# Mutating a minibinder against the head-tail connector protein

The target is the head-tail connector protein, or possibly one domain of it: MEKVFWTPKQLRIQARLEPDDDSLDDQLSLYARAAVRSVEHGTKRVLYPPDQPLPDDAPANALQANEDIQLAILMMVAHWFDNPGAVNIGNITSEIPLGYRHLTDPHRWYSV

The starting minibinder is: SNLPKFSKEARKVMRKQLKLVEKAENGEDDDEIIEELEELAEEVDVEDPEENELLLELIKVIRFILKVGQKEKLYLVRKFLIRYGVNQ

Modelled complex:
């Protein structure tokens, strides 16, 4: 299962402006997946959907994406939506909004 | 969690953002709200640069939600703005 917290329908709003152009739906989905990876990297967590209990075999650093994490993901997606040339999708850690860290830092996992 | 306390300057801007989010949730015209958000973004000038950037990022999130028609996501921004802009 992909770690994307929005369905394709929830991401498909670009299609309302250009209803026959589904390439933006794919791009928004990529941004959302990249934002999840960025949050996982910055928090040292494995993110899980907010509306399902963690599986029994979830790792110790599992985190259901609470409202702070969901807003951080939206901040990243919104930033890239407005600045599509600013981030290489394959390496999306290069320009993370500073305000995003206010939402994610409290949930960081500290290992021994 | 231990989230930062925001300056009085930043909380004032957050309360302006909250009024715009509430207008959007109440069904007022999205294009007018986007124009107000863009005007607010031009005016944001809080001394702490991290607070200033967060305030601009929140404006971008609200604008994004309205542009893509995902108004059901506005509650995430509203809860944040109430917690840190009103109930700090």
């Amino acid at each position: 299962m992909e770690k994307v917290f929005w369905t394709p329908k929830q991401l498909r709003i670009q299609a309302r402006l250009e209803p026959d152009d589904d390439s933006l739906d794919d791009q928004l989905s990529l941004y959302a997946r990249a934002a999840v990876r960025s949050v996982e990297h910055g928090t040292k967590r494995v993110l899980y959907p907010p509306d399902q209990p963690l599986p029994d075999d979830a790792p110790a650093n599992a985190l259901q994406a609470n409202e702070d994490i969901q807003l951080a993901i939206l901040m990243m997606v919104a930033h890239w939506f407005d600045n599509p040339g600013a981030v290489n999708i394959g390496n999306i850690t290069s320009e993370i909004p500073l305000g995003y860290r206010h939402l994610t830092d409290p949930h960081r996992w500290y290992s021994v | 969690s231990n989230l930062p306390k925001f300056s009085k300057e930043a909380r004032k801007v957050m309360r302006k953002q909250l009024k715009l989010v509430e207008k959007a949730e109440n069904g007022e015209d999205d294009d007018e709200i986007i124009e107000e958000l863009e005007e607010l973004a031009e005016e944001v000038d809080v001394e702490d640069p991290e607070e200033n950037e967060l305030l601009l990022e929140l404006i971008k999130v609200i604008r994004f939600i309205l542009k893509v028609g995902q108004k059901e996501k506005l509650y995430l921004v509203r809860k944040f703005l109430i917690r840190y802009g009103v109930n700090q």

All structures and outcomes here are computed predictions of the binding interface, not measurements.

## Trial 1: E57Q/L76K

Mutating the binder to E57Q/L76K is expected to make it a much weaker binder than the parent sequence, the best design so far. In the parent, helix 3's E57 hydrogen-bonds to the backbone of target L98 and G99, and helix 4's L76 rests against target E67 and Q70. The variant has no reliable pose, and either mutation could be responsible.

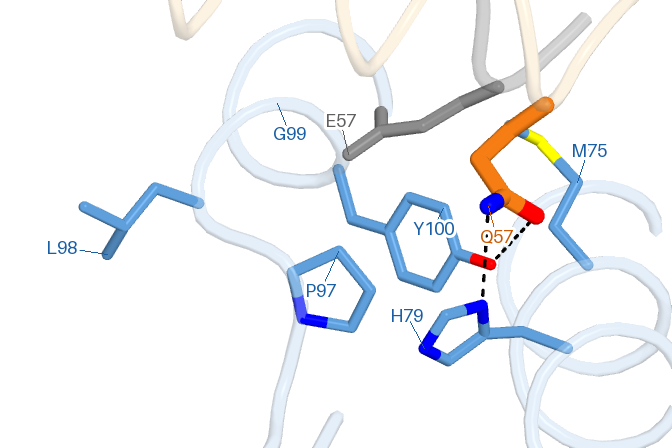
E57Q near target P97, L98 and G99, with the old side chain gray, the new one orange and target residues blue. Dashes in these pictures mark polar contacts in a single prediction; only those that persist from model to model count as bonds in the text.

## Trial 2: V68A

V68A is expected to bind about as well as the parent sequence, which stays. Valine, on helix 3, only grazes target I13, Q14, R16 and F81, and alanine makes similarly faint contact, so there is probably little to lose.

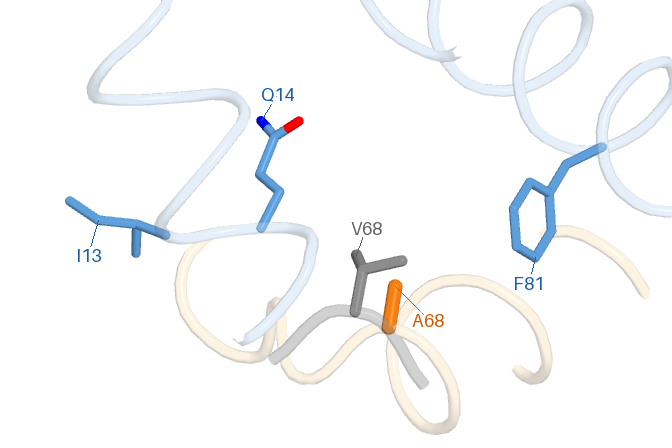
V68A beside target I13, Q14 and F81.

## Trial 3: V61F/R63Y

A weaker binder is expected from V61F/R63Y. The parent's V61 sits against target L74 and M75, while R63 forms a salt bridge with target D82. Phenylalanine may crowd the first site and tyrosine lacks the charge for the second, but the variant's pose is too uncertain to tell.

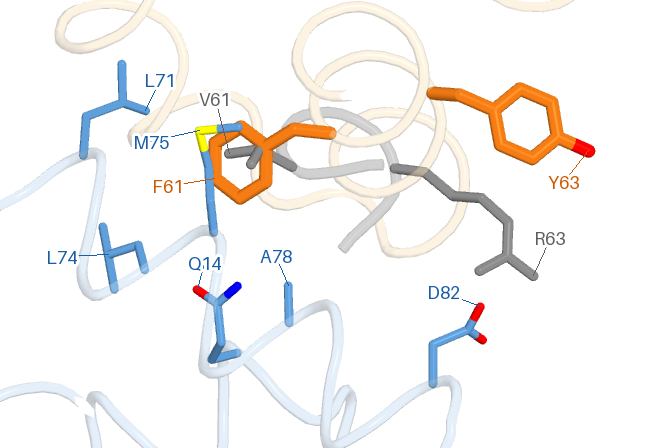
V61F/R63Y with target L74, M75 and D82.

## Trial 4: K60F/F64N

K60F/F64N is expected to be a much weaker binder. K60 only brushes the target, but F64 nestles among target L28, V77, A78 and F81. Small, polar asparagine seems a poor match for that hydrophobic patch, although no dependable pose emerges and K60F may contribute.

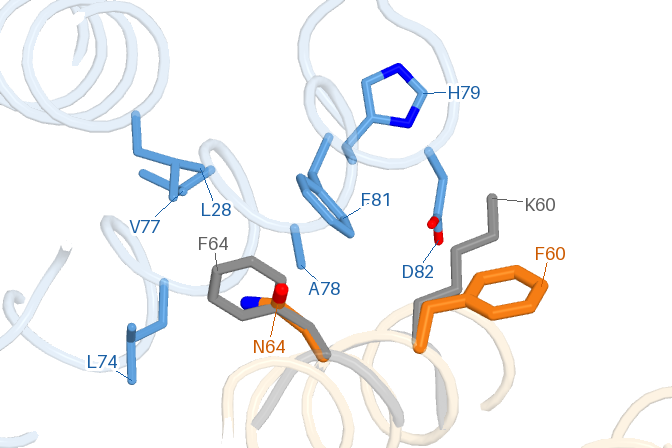
K60F/F64N laid onto the parent's pose, near target L28, A78 and F81.

## Trial 5: V68K

With V68K, the design is expected to be a weaker binder. Valine's light contacts give way to an uncertain pose. Since alanine is tolerated, lysine's length or charge may be the problem near target I13, R16 and F81.

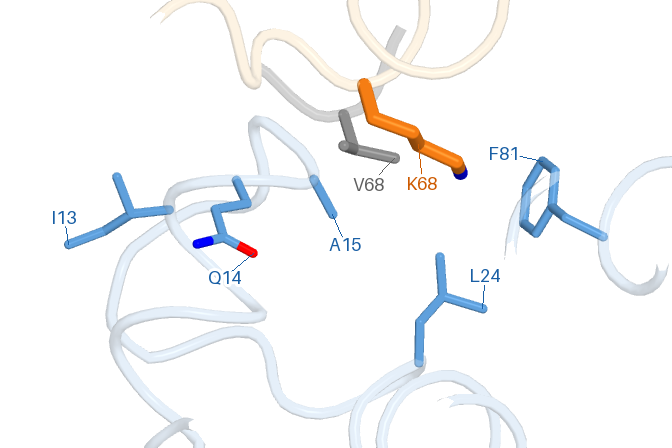
V68K near target I13, Q14 and F81.

## Trial 6: F64V/L76F

F64V/L76F is expected to give a much weaker binder, with no trustworthy pose. Valine probably covers less of the patch around target V77 and F81, while phenylalanine adds bulk where leucine meets target E67 and Q70. Their effects cannot be separated.

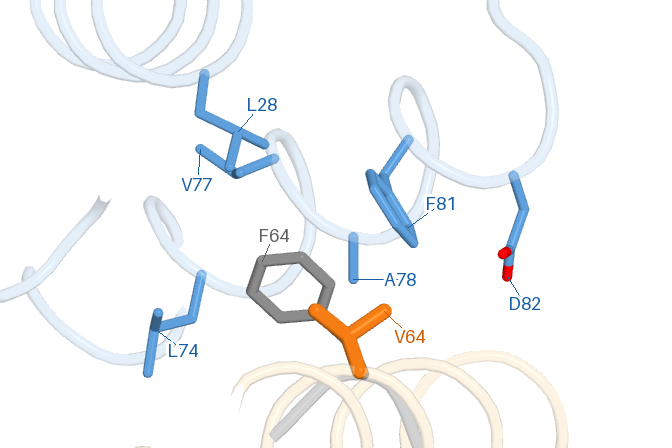
F64V laid onto the parent's pose, among target L28, V77 and F81.

## Trial 7: E57A/K67M

E57A/K67M is expected to be a stronger binder and becomes the parent sequence. A57 gives up glutamate's backbone hydrogen bonds and lies against target M75 and Y100, while binder E53 leaves target L98. Also on helix 3, M67 lightly touches target F81, where lysine had no lasting contact. The added nonpolar contact may help, but neither mutation is tested alone.

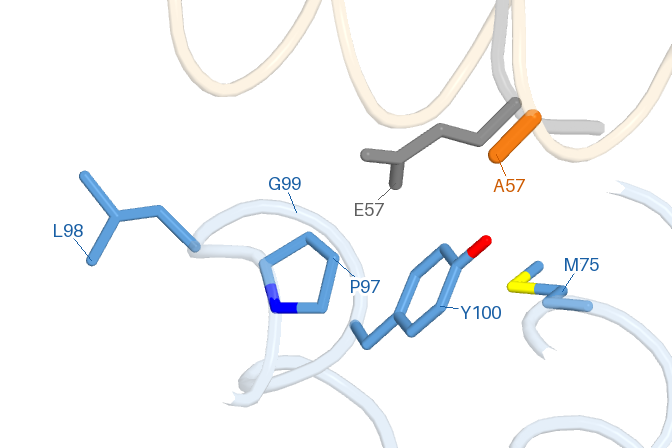
E57A with target M75, L98, G99 and Y100.

## Trial 8: L54D

Little change in binding is expected from L54D, and the parent sequence stays. Leucine, on helix 3, contacts target M75 and H102, whereas aspartate hydrogen-bonds to the backbone of target L98 and G99. The pose shifts, with binder V61 gaining target A78, E53 losing target G99 and A57 losing target M75. Gains and losses seem to cancel.

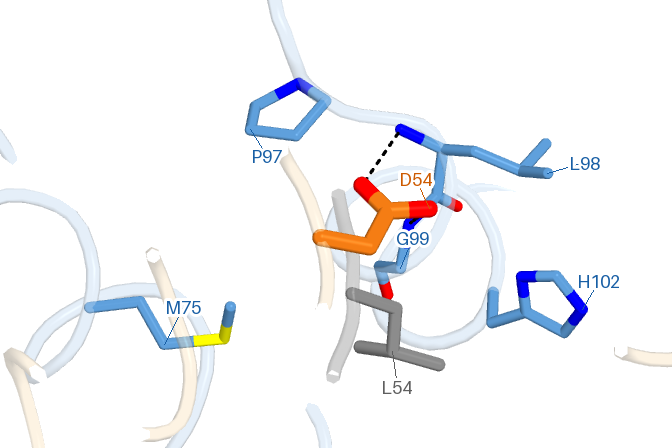
L54D near target M75, L98, G99 and H102.

## Trial 9: E50Q/K60P

The pair E50Q/K60P is expected to make a weaker binder. Q50 loses glutamate's contact with target L98, and P60, like lysine, only skims the target. Binder A57 and L58 both lose target M75, perhaps because proline distorts helix 3, though E50Q could also matter.

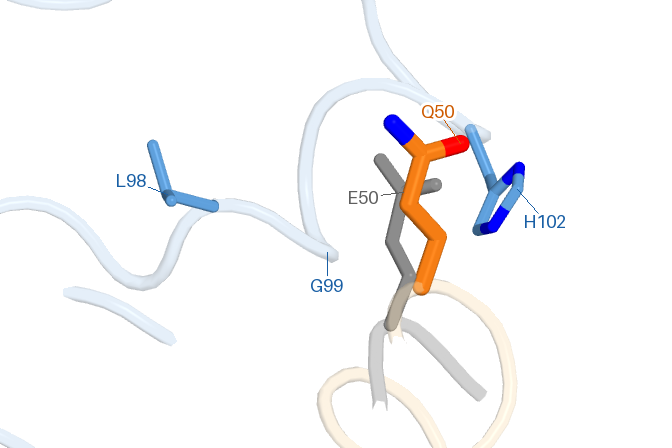
E50Q near target L98, G99 and H102.

## Trial 10: A57E/Q70M

A57E/Q70M is expected to be a stronger binder and is carried forward. E57 regains its hydrogen bonds to the backbone of target L98 and G99, as binder E53 loses G99 and binder F6 loses target H102. In the loop before helix 4, M70 drops glutamine's hydrogen bond to the target Q10 backbone but keeps touching target L11, a plausible partner for a nonpolar side chain. Either mutation could supply the gain.

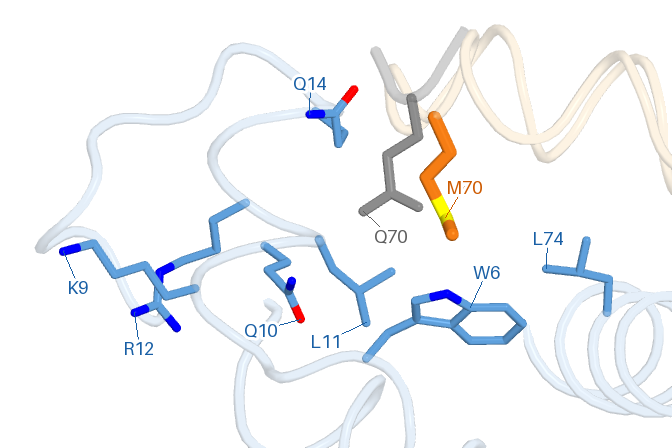
Q70M beside target Q10 and L11.

## Trial 11: L58A

L58A is expected to be neither a stronger nor a weaker binder, so the parent sequence stands. Alanine loses leucine's contact with target M75, while binder L54 picks up target L98. The lost contact appears dispensable or compensated.

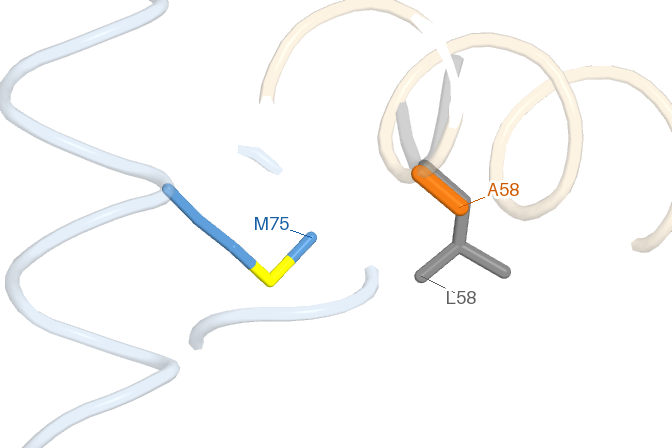
L58A beside target M75.

## Trial 12: V61S

V61S is expected to yield a weaker binder. Valine presses against target L74 and M75, but serine only grazes M75 and A78. Binder F64 and I65 reach target L74, yet E57 loses its backbone hydrogen bonds. A small nonpolar side chain here probably helps seat helix 3.

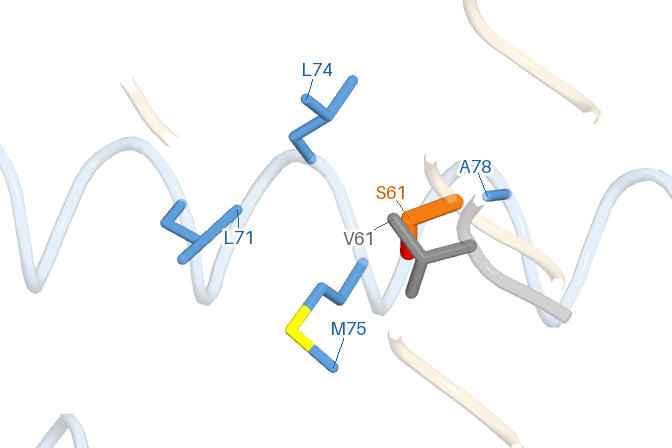
V61S with target L74, M75 and A78.

## Trial 13: F80Y

A stronger binder is expected from F80Y, which joins the parent sequence. On helix 4, tyrosine keeps phenylalanine's contacts with target L71 and L103 and adds packing and a hydrogen bond to target H102. Binder R83 also gains a salt bridge with target D68. The hydroxyl likely helps by adding a polar partner without sacrificing the ring's fit.

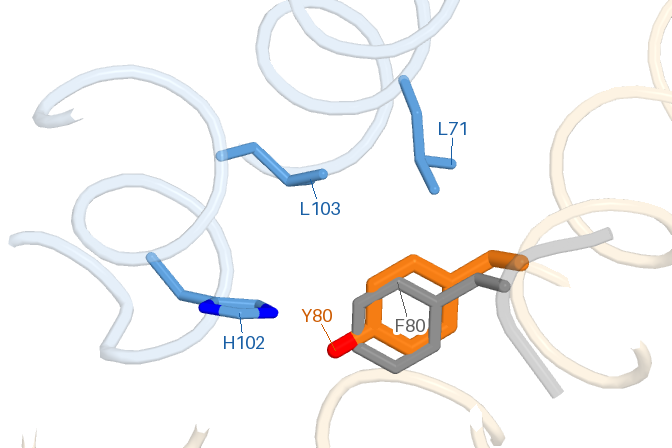
F80Y with target L71, H102 and L103.

## Trial 14: E53D/V77I

E53D/V77I is expected to be a weaker binder. The shorter D53 no longer reaches target L98, while I77 on helix 4 brushes target L71 just as valine does. The lost contact is a possible cause, but isoleucine's effect is not isolated.

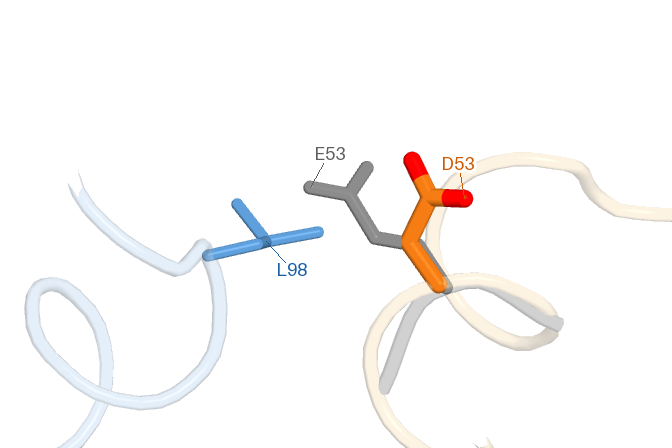
E53D near target L98.

## Trial 15: V68Y

The V68Y variant is expected to be a weaker binder. Valine now rests on target F81, and tyrosine adds target A15 and L24, with a backbone hydrogen bond to A15. However, binder F64 loses target L28 and R83 loses target D68. A large residue here may push other contacts out of place.

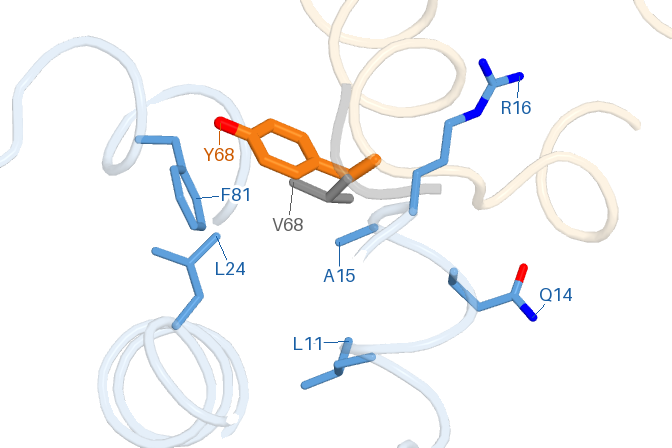
V68Y among target A15, L24 and F81.

## Trial 16: E53I/G69W

For E53I/G69W, the expectation is a weaker binder. I53 keeps only a faint contact with target L98. In the binder's loop, glycine skims target R12 and I13, while tryptophan reaches target E18 and P19 and hydrogen-bonds to the L17 backbone. Binder Y80 loses its packing against target H102, so the new contacts may come at the expense of more useful ones.

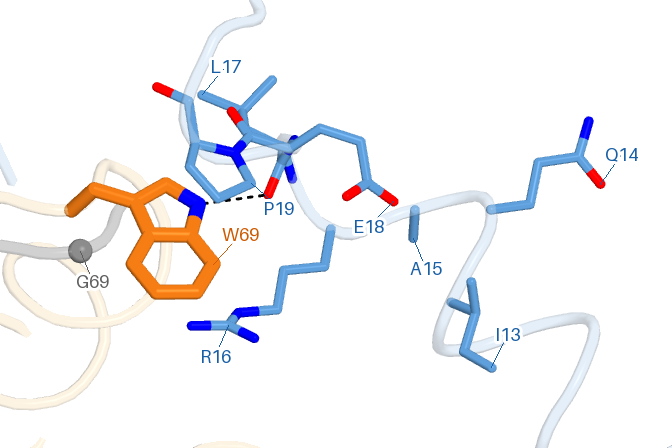
G69W near target L17, E18 and P19.

## Trial 17: F64I/L76Y

F64I/L76Y is expected to be a much weaker binder. I64 loses target V77, Y76 loses target L71, and binder R83's salt bridge disappears, although binder Y75 gains a hydrogen bond to target E67. Poorer hydrophobic fit at either mutated site could explain the drop.

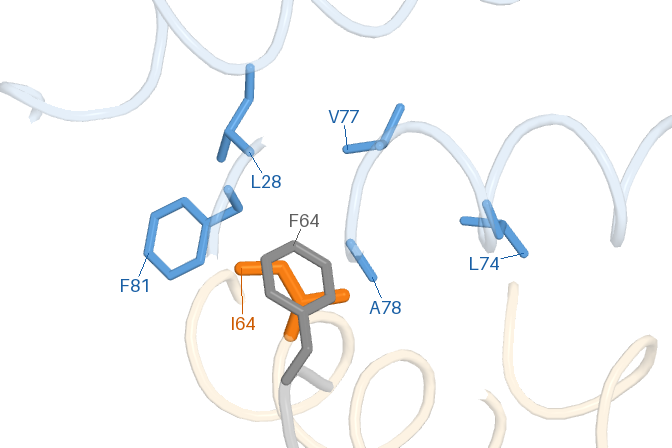
F64I among target L28, V77, A78 and F81.

## Trial 18: M70Y/L76V

Combining M70Y/L76V is expected to produce a weaker binder. Y70 adds target W6 and Q10 to methionine's contact with L11, and V76 keeps leucine's partners, target E67, Q70 and L71. Binder G69 and K73 also gain hydrogen bonds. These contacts do not explain the decline.

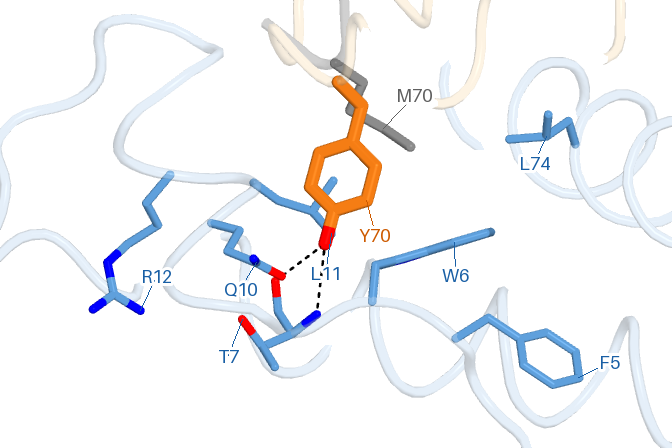
M70Y beside target W6, Q10 and L11.

## Trial 19: E50V/R63W

E50V/R63W is expected to be a weaker binder. V50 loosens the contact with target L98, and W63 trades the salt bridge with target D82 for packing against target F81. Binder K60 pairs with D82 instead, apparently without making up for the combined changes.

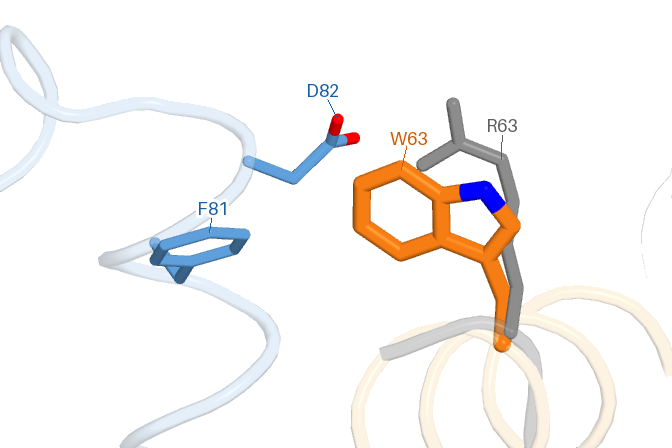
R63W near target F81 and D82.

## What this target wants

The best design comes from trial 13, carries K67M/Q70M/F80Y, and is expected to be a much stronger binder than the starting sequence: SNLPKFSKEARKVMRKQLKLVEKAENGEDDDEIIEELEELAEEVDVEDPEENELLLELIKVIRFILMVGMKEKLYLVRKYLIRYGVNQ

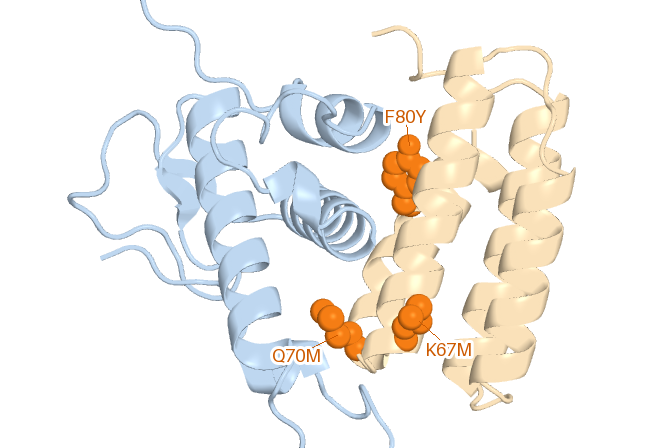
The final complex, with the target pale blue, the binder pale orange and side chains that differ from the start as orange spheres.

The predictions favor a hydrophobic core on binder helices 3 and 4. Small, nonpolar V61 meets target L74, M75 and A78, aromatic F64 covers target L28, V77 and F81, and L76 meets target E67, Q70 and L71. Every replacement of F64 or L76 is predicted to weaken binding, though always alongside another mutation. Y80 is the clearest single gain, with a ring for target L71 and L103 and a hydroxyl suited to target H102.

Around that core, the favored design pairs binder R63, K79 and R83 with target D82, E67 and D68. Binder E50, E53 and E57 lie along target L98, with E57 bonding to the backbone there. Methionines at binder positions 67 and 70 belong to winning pairs, so their individual value is uncertain.

Binder positions 54 and 58 tolerate aspartate and alanine, respectively. The predictions argue against serine at 61, lysine or tyrosine at 68 and, more tentatively, proline within helix 3 or bulky rings at 69 and 70, where extra contacts come with weaker predicted binding.